# Editing a nanobody against a Cu-Zn superoxide dismutase

The starting design is a 126-residue nanobody modelled against the strands of a Cu-Zn superoxide dismutase from Sphingomonadaceae. All structures and binding effects here are computed; none has been measured.

Target: MFKISFAATSLLFVGCAFGAPALAHEHHHGGKAIADIVDGQGQTKGQAILTQHKDGIHVDVKAVGLPAGVHAVHIHTTGTCTGPDFTSAGGHWNPGKKQHGHDNPAGAHKGDMPNMTVGADGTGMLTTTVKGATLKGGSEPLFDADGAAIVVHAAADDYKTDPTGNAGGRLGCGIVKAE

Starting nanobody: QVQLVESGGGLVQAGGSLRLSCAVSGRTFSDFPVGWFRQAPGKEREFVATIVWSDGMTLYADSVKGRFTISRDTAKNMVFLQMNSLKIEDTALYYCAVKYYDDGGSTNSESSYNYWGQGTQVTVSS

Structure prediction before any mutation:
Amino acid sequence: MFKISFAATSLLFVGCAFGAPALAHEHHHGGKAIADIVDGQGQTKGQAILTQHKDGIHVDVKAVGLPAGVHAVHIHTTGTCTGPDFTSAGGHWNPGKKQHGHDNPAGAHKGDMPNMTVGADGTGMLTTTVKGATLKGGSEPLFDADGAAIVVHAAADDYKTDPTGNAGGRLGCGIVKAE
Amino acid sequence: QVQLVESGGGLVQAGGSLRLSCAVSGRTFSDFPVGWFRQAPGKEREFVATIVWSDGMTLYADSVKGRFTISRDTAKNMVFLQMNSLKIEDTALYYCAVKYYDDGGSTNSESSYNYWGQGTQVTVSS
Repeated sequence: MFKISFAATSLLFVGCAFGAPALAHEHHHGGKAIADIVDGQGQTKGQAILTQHKDGIHVDVKAVGLPAGVHAVHIHTTGTCTGPDFTSAGGHWNPGKKQHGHDNPAGAHKGDMPNMTVGADGTGMLTTTVKGATLKGGSEPLFDADGAAIVVHAAADDYKTDPTGNAGGRLGCGIVKAE
Repeated sequence: QVQLVESGGGLVQAGGSLRLSCAVSGRTFSDFPVGWFRQAPGKEREFVATIVWSDGMTLYADSVKGRFTISRDTAKNMVFLQMNSLKIEDTALYYCAVKYYDDGGSTNSESSYNYWGQGTQVTVSS
């Protein structure tokens, strides 16, 4: 008569600490986004195309049916375009927590861009590159939790006055959507 | 150095069509606007059309919208202006121009363009 006692070994499952998914997604090279710009009445006023390049985001903006003159154009921090005033788009995209304006020693916002000239026929086009920016991934992605919008303003950007460059009201807004 | 050579100008009757070409050489270009401008006798040079090389976004002067089409062949470094329903008022010297320097700005202003061709004459007769 021999009783063999089996000792119960408690299996401690060391859960694999799967770290957060690696931020190993390569920079979004060749990525593209489009914003269809509307006025406060919902009428089409233009389009922006944002293209990921090695040195930043290339931005092309076309406007139609706007008043003749010089208009500020900015990237705003929230991907919402609620008319008629478009305050829902929030402030200028500013991941670096800087002041407004390329001519401001404490500037610029990442979302600050050159002005667009609209001709007598109500049309204009702007091209520029947002240096060091990425659509997705990297240290300062445009597509974070809140998205982004393109806003066309009533007045010119003075390139120096915080927080808006004295750009006036928001004439047009377009939600930036990935393609 | 960038060079631009226009071709395809000539004499055409009103209501006819012409296709202008602009050969862009000197560098490989990927991200710059290319524009067509024109200067009629006794007038200032005026914007006609522009195309952004990389994404194909276009803008037209109101006077040519619906009649003219700008396009590009990225493989051949060429830009084209298809001109349909030509009017006597379209008679001008047509220039191709490139905004090469990437300082950003408006593409419908001639002051933004750095390099210019010598032009090709378009004459529309009744």

Residues are numbered sequentially along each chain, without an antibody numbering scheme. The binder's CDR3 pairs backbone to backbone with the target strand carrying Met125 and Thr127. CDR2 lies against the target's Ile49, Asp60, Lys62 and Met125, while CDR1 reaches its His53. Each design edits the current lead, initially this nanobody.

## Aspartate 31 to leucine, threonine 107 to asparagine

What verdict would you give aspartate 31 to leucine with threonine 107 to asparagine? Unfavourable: predicted binding falls sharply. In CDR1, Asp31 hydrogen-bonds to the target's His53, which leucine's side chain cannot do. In CDR3, Thr107 pairs with the backbone of the target's Met125 and rests against Met125 and Thr127. The variant has no reliable placement, and either edit could be responsible.

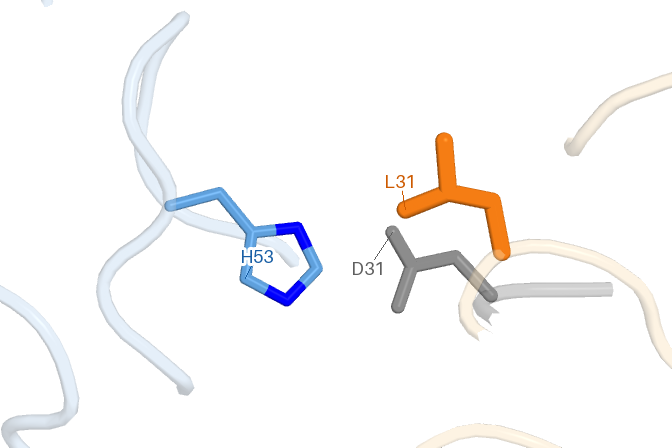
Aspartate 31 to leucine, overlaid on the earlier pose near His53, with the old side chain gray, the new one orange and target residues blue. Throughout, dashed lines are the polar contacts of just the one model drawn; some don't hold up in repeat predictions, and the text doesn't count them.

## Leucine 59 to glycine

Should we expect leucine 59 to glycine to improve the binder? No, expect a steep decline. This CDR2 leucine covers the target's Lys62, Thr123, Gly124 and Met125. Glycine leaves no clear binding pose, probably because that nonpolar cover is gone.

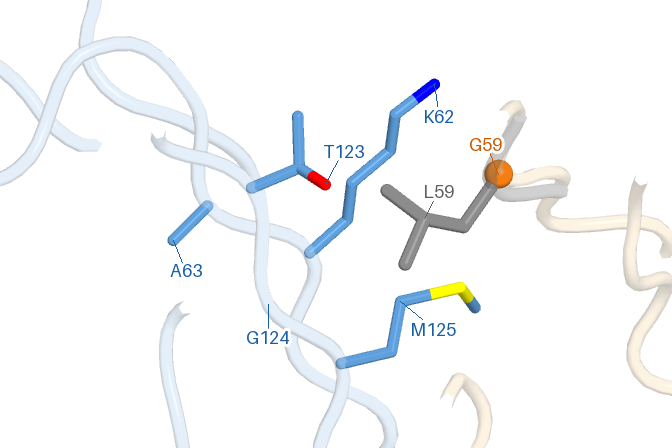
Leucine 59 to glycine, with target residues Lys62, Thr123, Gly124 and Met125.

## Serine 106 to glycine

Should you worry about serine 106 to glycine? Yes, binding is predicted to worsen greatly. Ser106 in CDR3 touches the target's Thr117 and hydrogen-bonds to its backbone. The variant finds no settled position, perhaps because glycine removes the hydroxyl and loosens the loop.

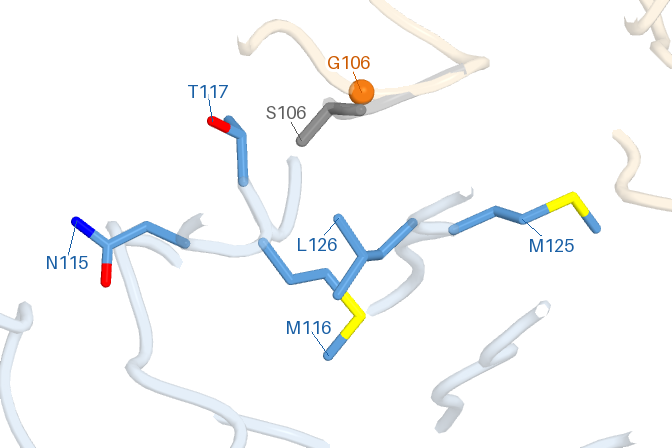
Serine 106 to glycine, overlaid on the earlier pose near the target's Asn115, Met116 and Thr117.

## Aspartate 31 to tryptophan, glycine 105 to arginine

How would you judge aspartate 31 to tryptophan with glycine 105 to arginine? Unfavourably: modelled binding drops far, and the pose becomes uncertain. Asp31 bonds to the target's His53, and Gly105 in CDR3 pairs with the backbone of the target's Thr127. Either bulky replacement might crowd its site.

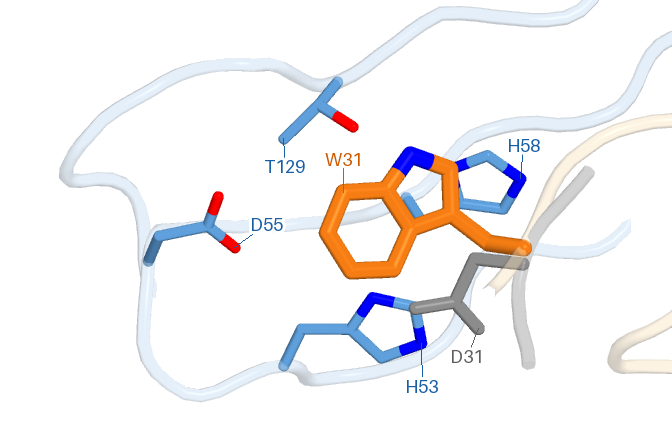
Aspartate 31 to tryptophan, overlaid on the earlier pose near the target's His53 and His58.

## Tyrosine 100 to asparagine, serine 106 to asparagine

If we introduce tyrosine 100 to asparagine and serine 106 to asparagine, should the binder improve? Yes, a large improvement is expected, and this design becomes the current lead. CDR3 position 100 makes no lasting target contact before or after. Asn106 keeps serine's interactions with the target's Thr117, adds a hydrogen bond to the Asn115 backbone and lies against Met116.

Elsewhere, the binder's Lys65 gains a salt bridge to the target's Asp121, and its Lys99 a hydrogen bond to Thr127. Its Leu59 leaves the target's Lys62, and its Asn108 loses a bond to Thr123. The longer reach of Asn106 plausibly helps, but neither edit can take sole credit.

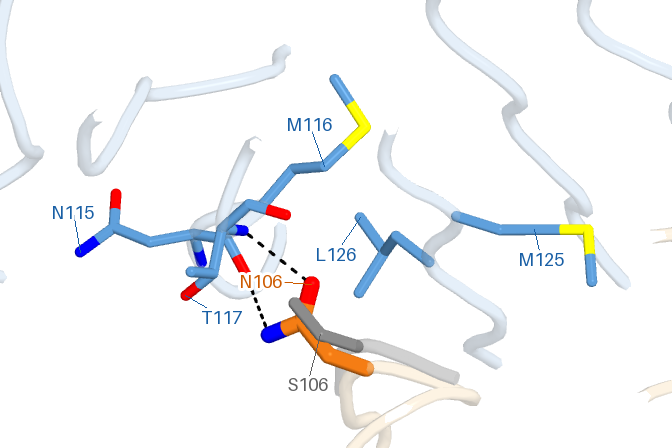
Serine 106 to asparagine, with target residues Asn115, Met116 and Thr117.

## Leucine 59 to alanine, threonine 107 to asparagine

Is leucine 59 to alanine with threonine 107 to asparagine cause for concern? Yes, predicted binding is much weaker, with no dependable pose. Both original residues lie against the target's Met125. Alanine offers less packing surface, and asparagine lacks threonine's strand-favouring branch, so either may contribute.

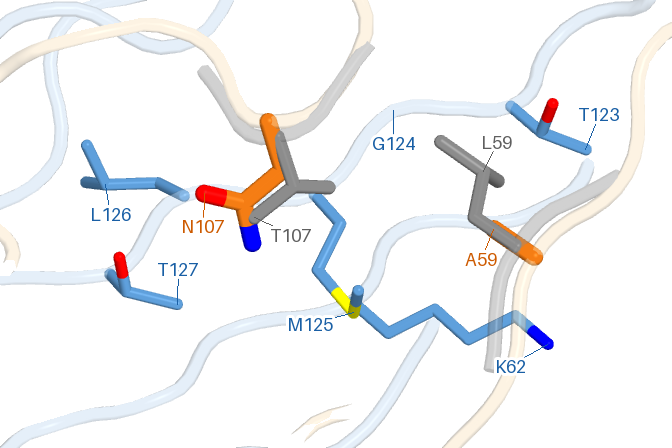
Leucine 59 to alanine and threonine 107 to asparagine, overlaid on the earlier pose near the target's Thr123, Met125 and Thr127.

## Aspartate 31 to asparagine

What is your verdict on aspartate 31 to asparagine? Favourable: predicted binding rises, and the edit joins the current lead. Asp31 by now touches and hydrogen-bonds to the target's His53 and His58, whereas Asn31 only rests against His53. These contacts do not explain the gain, though shedding the charge while keeping the size may suit the site.

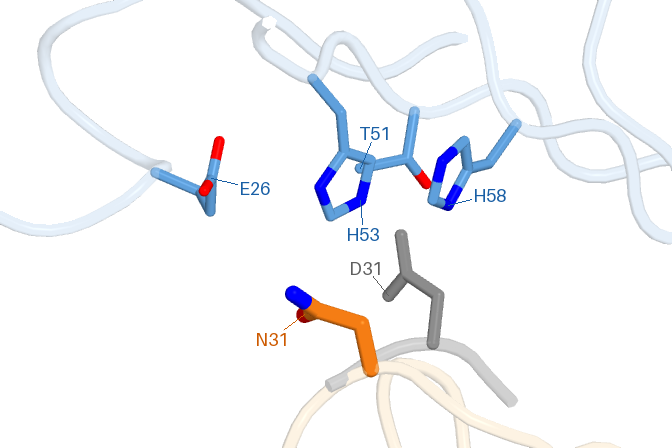
Aspartate 31 to asparagine, with target residues Thr51, His53 and His58.

## Threonine 50 to isoleucine

Would you expect threonine 50 to isoleucine to help? Yes, improvement is expected, and the current lead takes this edit too. Both versions of this CDR2 residue only graze the target's Met125. However, the binder's Met57 gains contact with the target's Gln47 and Val61, and its Asn106 trades the bond to Asn115 for another to Thr117. Its Asp62 also no longer sits close to the like charge of the target's Asp121. The more hydrophobic isoleucine may act indirectly, by repositioning surrounding residues.

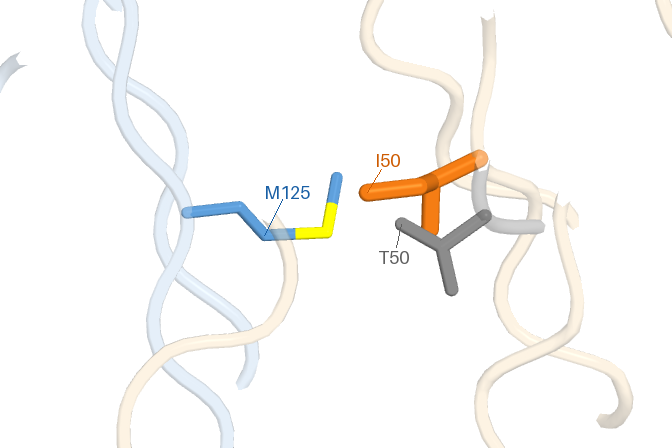
Threonine 50 to isoleucine, with the target's Met125.

## Tyrosine 101 to methionine

Might tyrosine 101 to methionine wreck binding? Yes, a severe loss is predicted. In the current lead, this CDR3 tyrosine lies against the target's His58, Asp60, Thr127 and Thr128, hydrogen-bonding to Asp60 and the backbones of Val59 and Thr128. Methionine, lacking both ring and hydroxyl, holds no stable contact. The binder's Met57 also leaves the target's Gln47, and its Asp62 loses a backbone bond with Asp121.

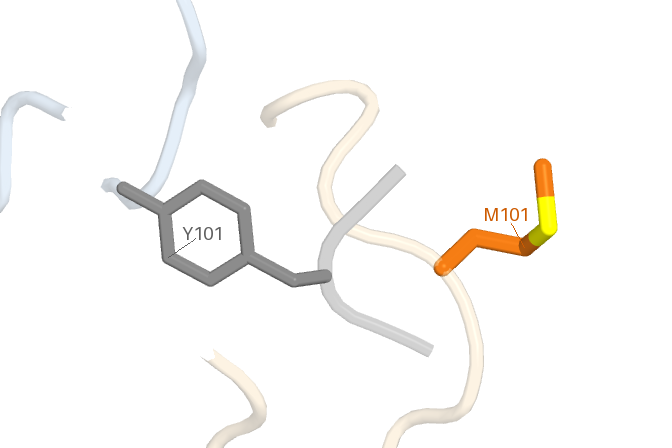
Tyrosine 101 to methionine, with the old binder overlaid on the new pose and no target residue near enough to draw.

## Asparagine 108 to serine

How would you rate asparagine 108 to serine? Unfavourably: computed binding falls steeply. In the current lead, Asn108 of CDR3 again hydrogen-bonds to the backbone of the target's Thr123. The variant cannot be placed reliably. Serine may be too short, although an earlier design improved while losing this bond, so the explanation is incomplete.

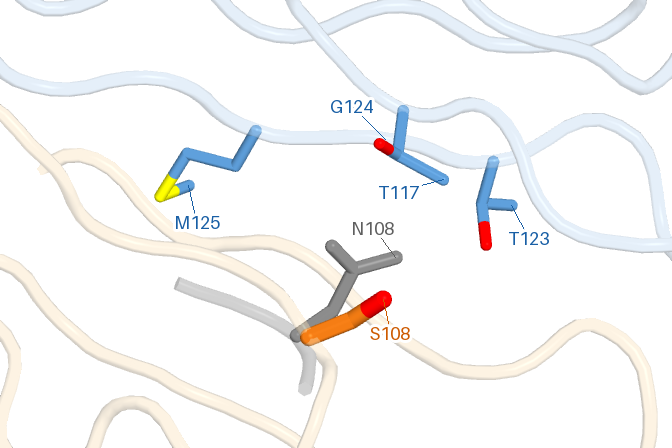
Asparagine 108 to serine, overlaid on the earlier pose near the target's Thr123, Gly124 and Met125.

## Tyrosine 101 to glutamine

Should tyrosine 101 to glutamine improve the binder? No, expect a large decline. Glutamine can hydrogen-bond, yet keeps none of tyrosine's contacts around the target's Asp60 and Thr128. The binder's Asn108 gains a bond to the target's Thr123, but its Gly105 unpairs from Thr127. With both a nonpolar and a polar flexible chain faring poorly, the rigid ring and its hydroxyl seem important.

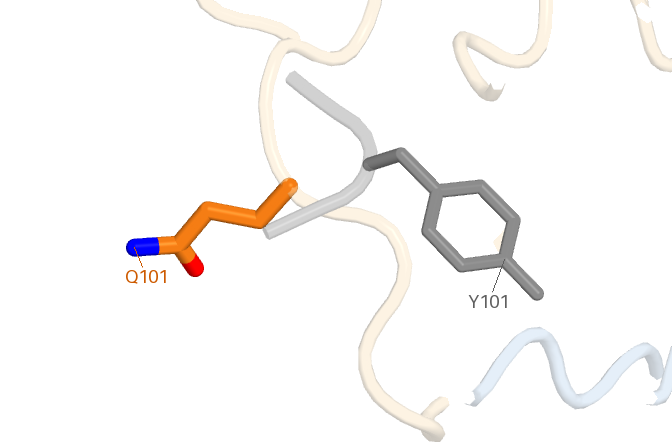
Tyrosine 101 to glutamine, with the old binder overlaid on the new pose and no target residue near enough to draw.

## Glycine 104 to arginine, glycine 105 to glutamate

Should glycine 104 to arginine with glycine 105 to glutamate worry you? Yes, predicted binding suffers badly, and no clear pose emerges. In CDR3, Gly104 brushes the target's Thr127 and Gly105 pairs with its backbone. Long, charged side chains may crowd or reshape the loop, but their effects cannot be separated.

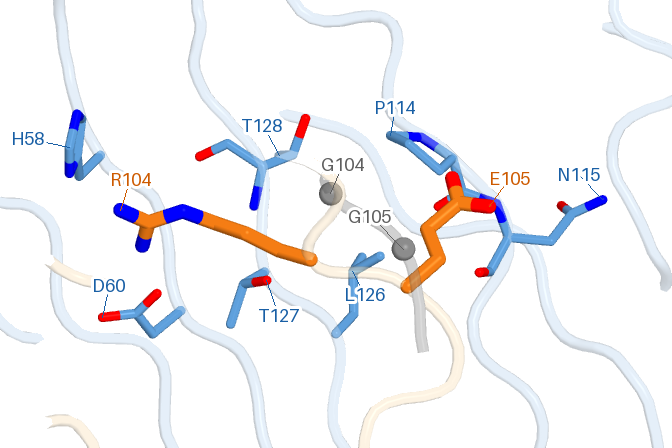
Glycine 104 to arginine and glycine 105 to glutamate, overlaid on the earlier pose near the target's Leu126, Thr127 and Thr128.

## Asparagine 106 to threonine

What verdict does asparagine 106 to threonine deserve? Unfavourable: modelled binding goes down a long way. Threonine still touches the target's Thr117 and bonds to its backbone, but loses asparagine's additional bond there and its contact with Met116. The binder's Tyr101 and Asn31 lose bonds to the target's Val59 and His58 respectively, while its Pro33 and Ile50 gain packing. Threonine's contacts resemble serine's, suggesting that the longer amide matters.

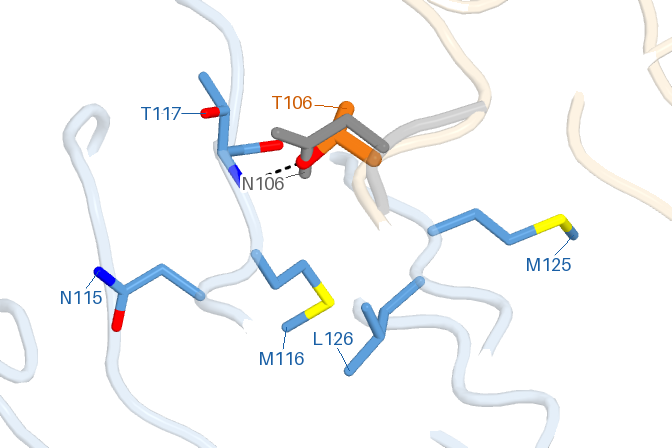
Asparagine 106 to threonine, with target residues Asn115, Met116 and Thr117.

## Threonine 58 to alanine, leucine 59 to asparagine

Would threonine 58 to alanine with leucine 59 to asparagine help? No, expect a major decline, with the placement left in doubt. Thr58 in CDR2 bonds to the target's Lys62 through its backbone, which alanine could in principle preserve. A polar amide replacing leucine over the target's Gly124 and Met125 is the likelier culprit, though this design cannot show it.

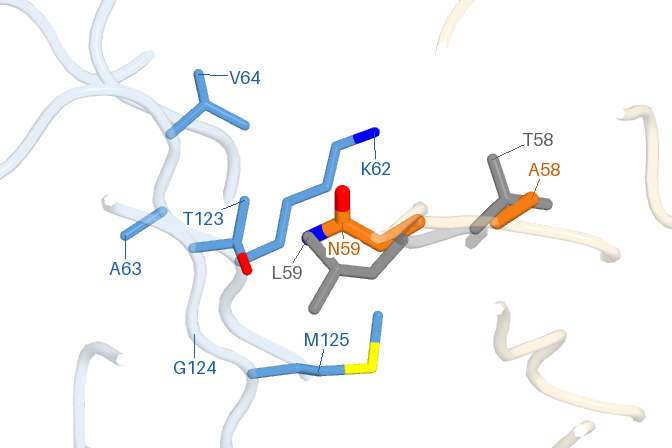
Threonine 58 to alanine and leucine 59 to asparagine, overlaid on the earlier pose near the target's Lys62, Gly124 and Met125.

## Glycine 105 to asparagine

Could glycine 105 to asparagine harm binding? Yes, it is predicted to worsen considerably, and the variant has no trustworthy pose. Glycine's backbone pairing with the target's Thr127 may depend on close approach, or on a conformation that side chains disfavour.

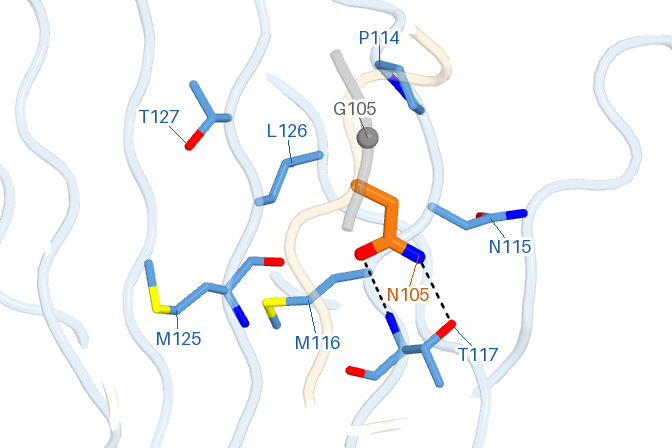
Glycine 105 to asparagine, with target residues Pro114, Leu126 and Thr127.

## Glycine 105 to serine

How would you judge glycine 105 to serine? Unfavourably: predicted binding plunges, again without a settled pose. Since even a small side chain fares poorly, the pairing with the target's Thr127 appears to need glycine itself.

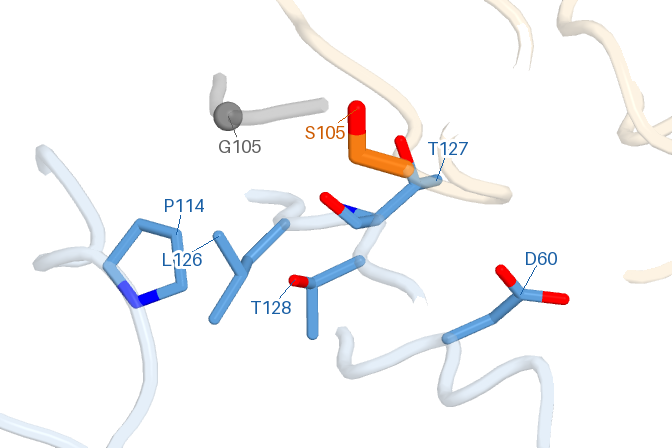
Glycine 105 to serine, overlaid on the earlier pose near the target's Leu126, Thr127 and Thr128.

## Leucine 59 to valine

If we introduce leucine 59 to valine, should the binder improve? No, expect a sharp decline and an uncertain pose. Valine is nonpolar but shorter and branches nearer the backbone. Covering the target's Thr123, Gly124 and Met125 seems to require leucine's reach as well as its hydrophobicity.

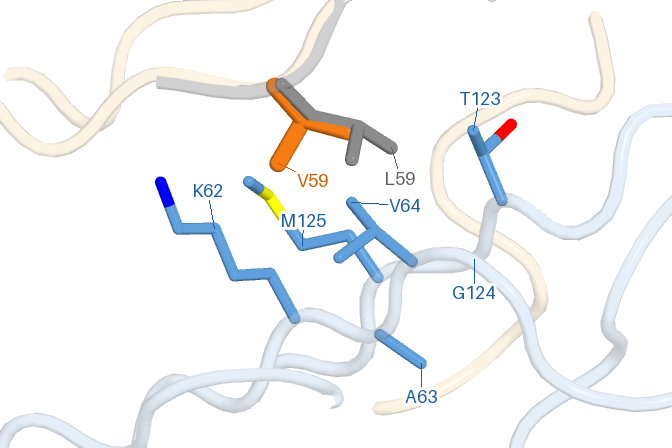
Leucine 59 to valine, overlaid on the earlier pose near the target's Thr123, Gly124 and Met125.

## What this target wants from a binder

The best design carries aspartate 31 to asparagine, threonine 50 to isoleucine, tyrosine 100 to asparagine and serine 106 to asparagine. It is predicted to bind far better than the start, with a well-defined interface.

Final nanobody: QVQLVESGGGLVQAGGSLRLSCAVSGRTFSNFPVGWFRQAPGKEREFVAIIVWSDGMTLYADSVKGRFTISRDTAKNMVFLQMNSLKIEDTALYYCAVKNYDDGGNTNSESSYNYWGQGTQVTVSS

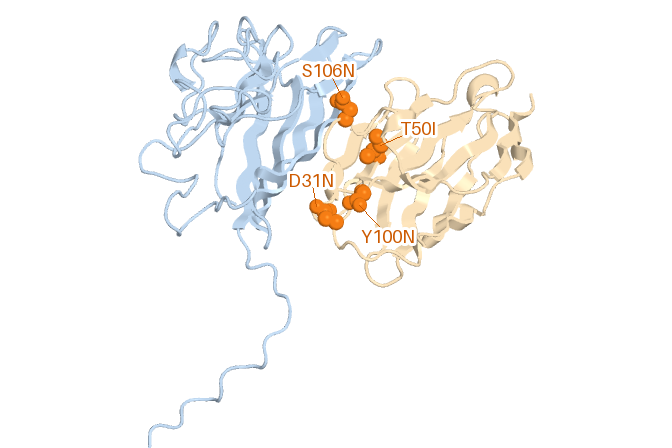
The whole final complex, with the target pale blue, the binder pale orange and side chains that differ from the start as orange spheres.

The predictions favour a CDR3 that pairs with the target's Met125 to Thr127 strand through Gly105 and Thr107, although Thr107 is never edited alone. They favour tyrosine's ring and hydroxyl at binder position 101, facing the target's Asp60 and Thr128. Asparagine's amide suits position 106, beside the target's Met116 and Thr117, and position 108, beside its Thr123.

In CDR2, they favour leucine at 59 over the target's Thr123 to Met125, and isoleucine over threonine at 50. The binder's Met57 packs broadly between the target's Gln47 and Lys62, but alternatives are untested. In CDR1, neutral Asn31, which bonds to the target's His58 in the final model, is preferred to aspartate.

The predictions argue against adding a side chain at binder position 105, shortening those at 59, 106 or 108, or replacing Tyr101 with a flexible chain. Even conservative swaps at 59, 105 and 108 carry a large predicted cost.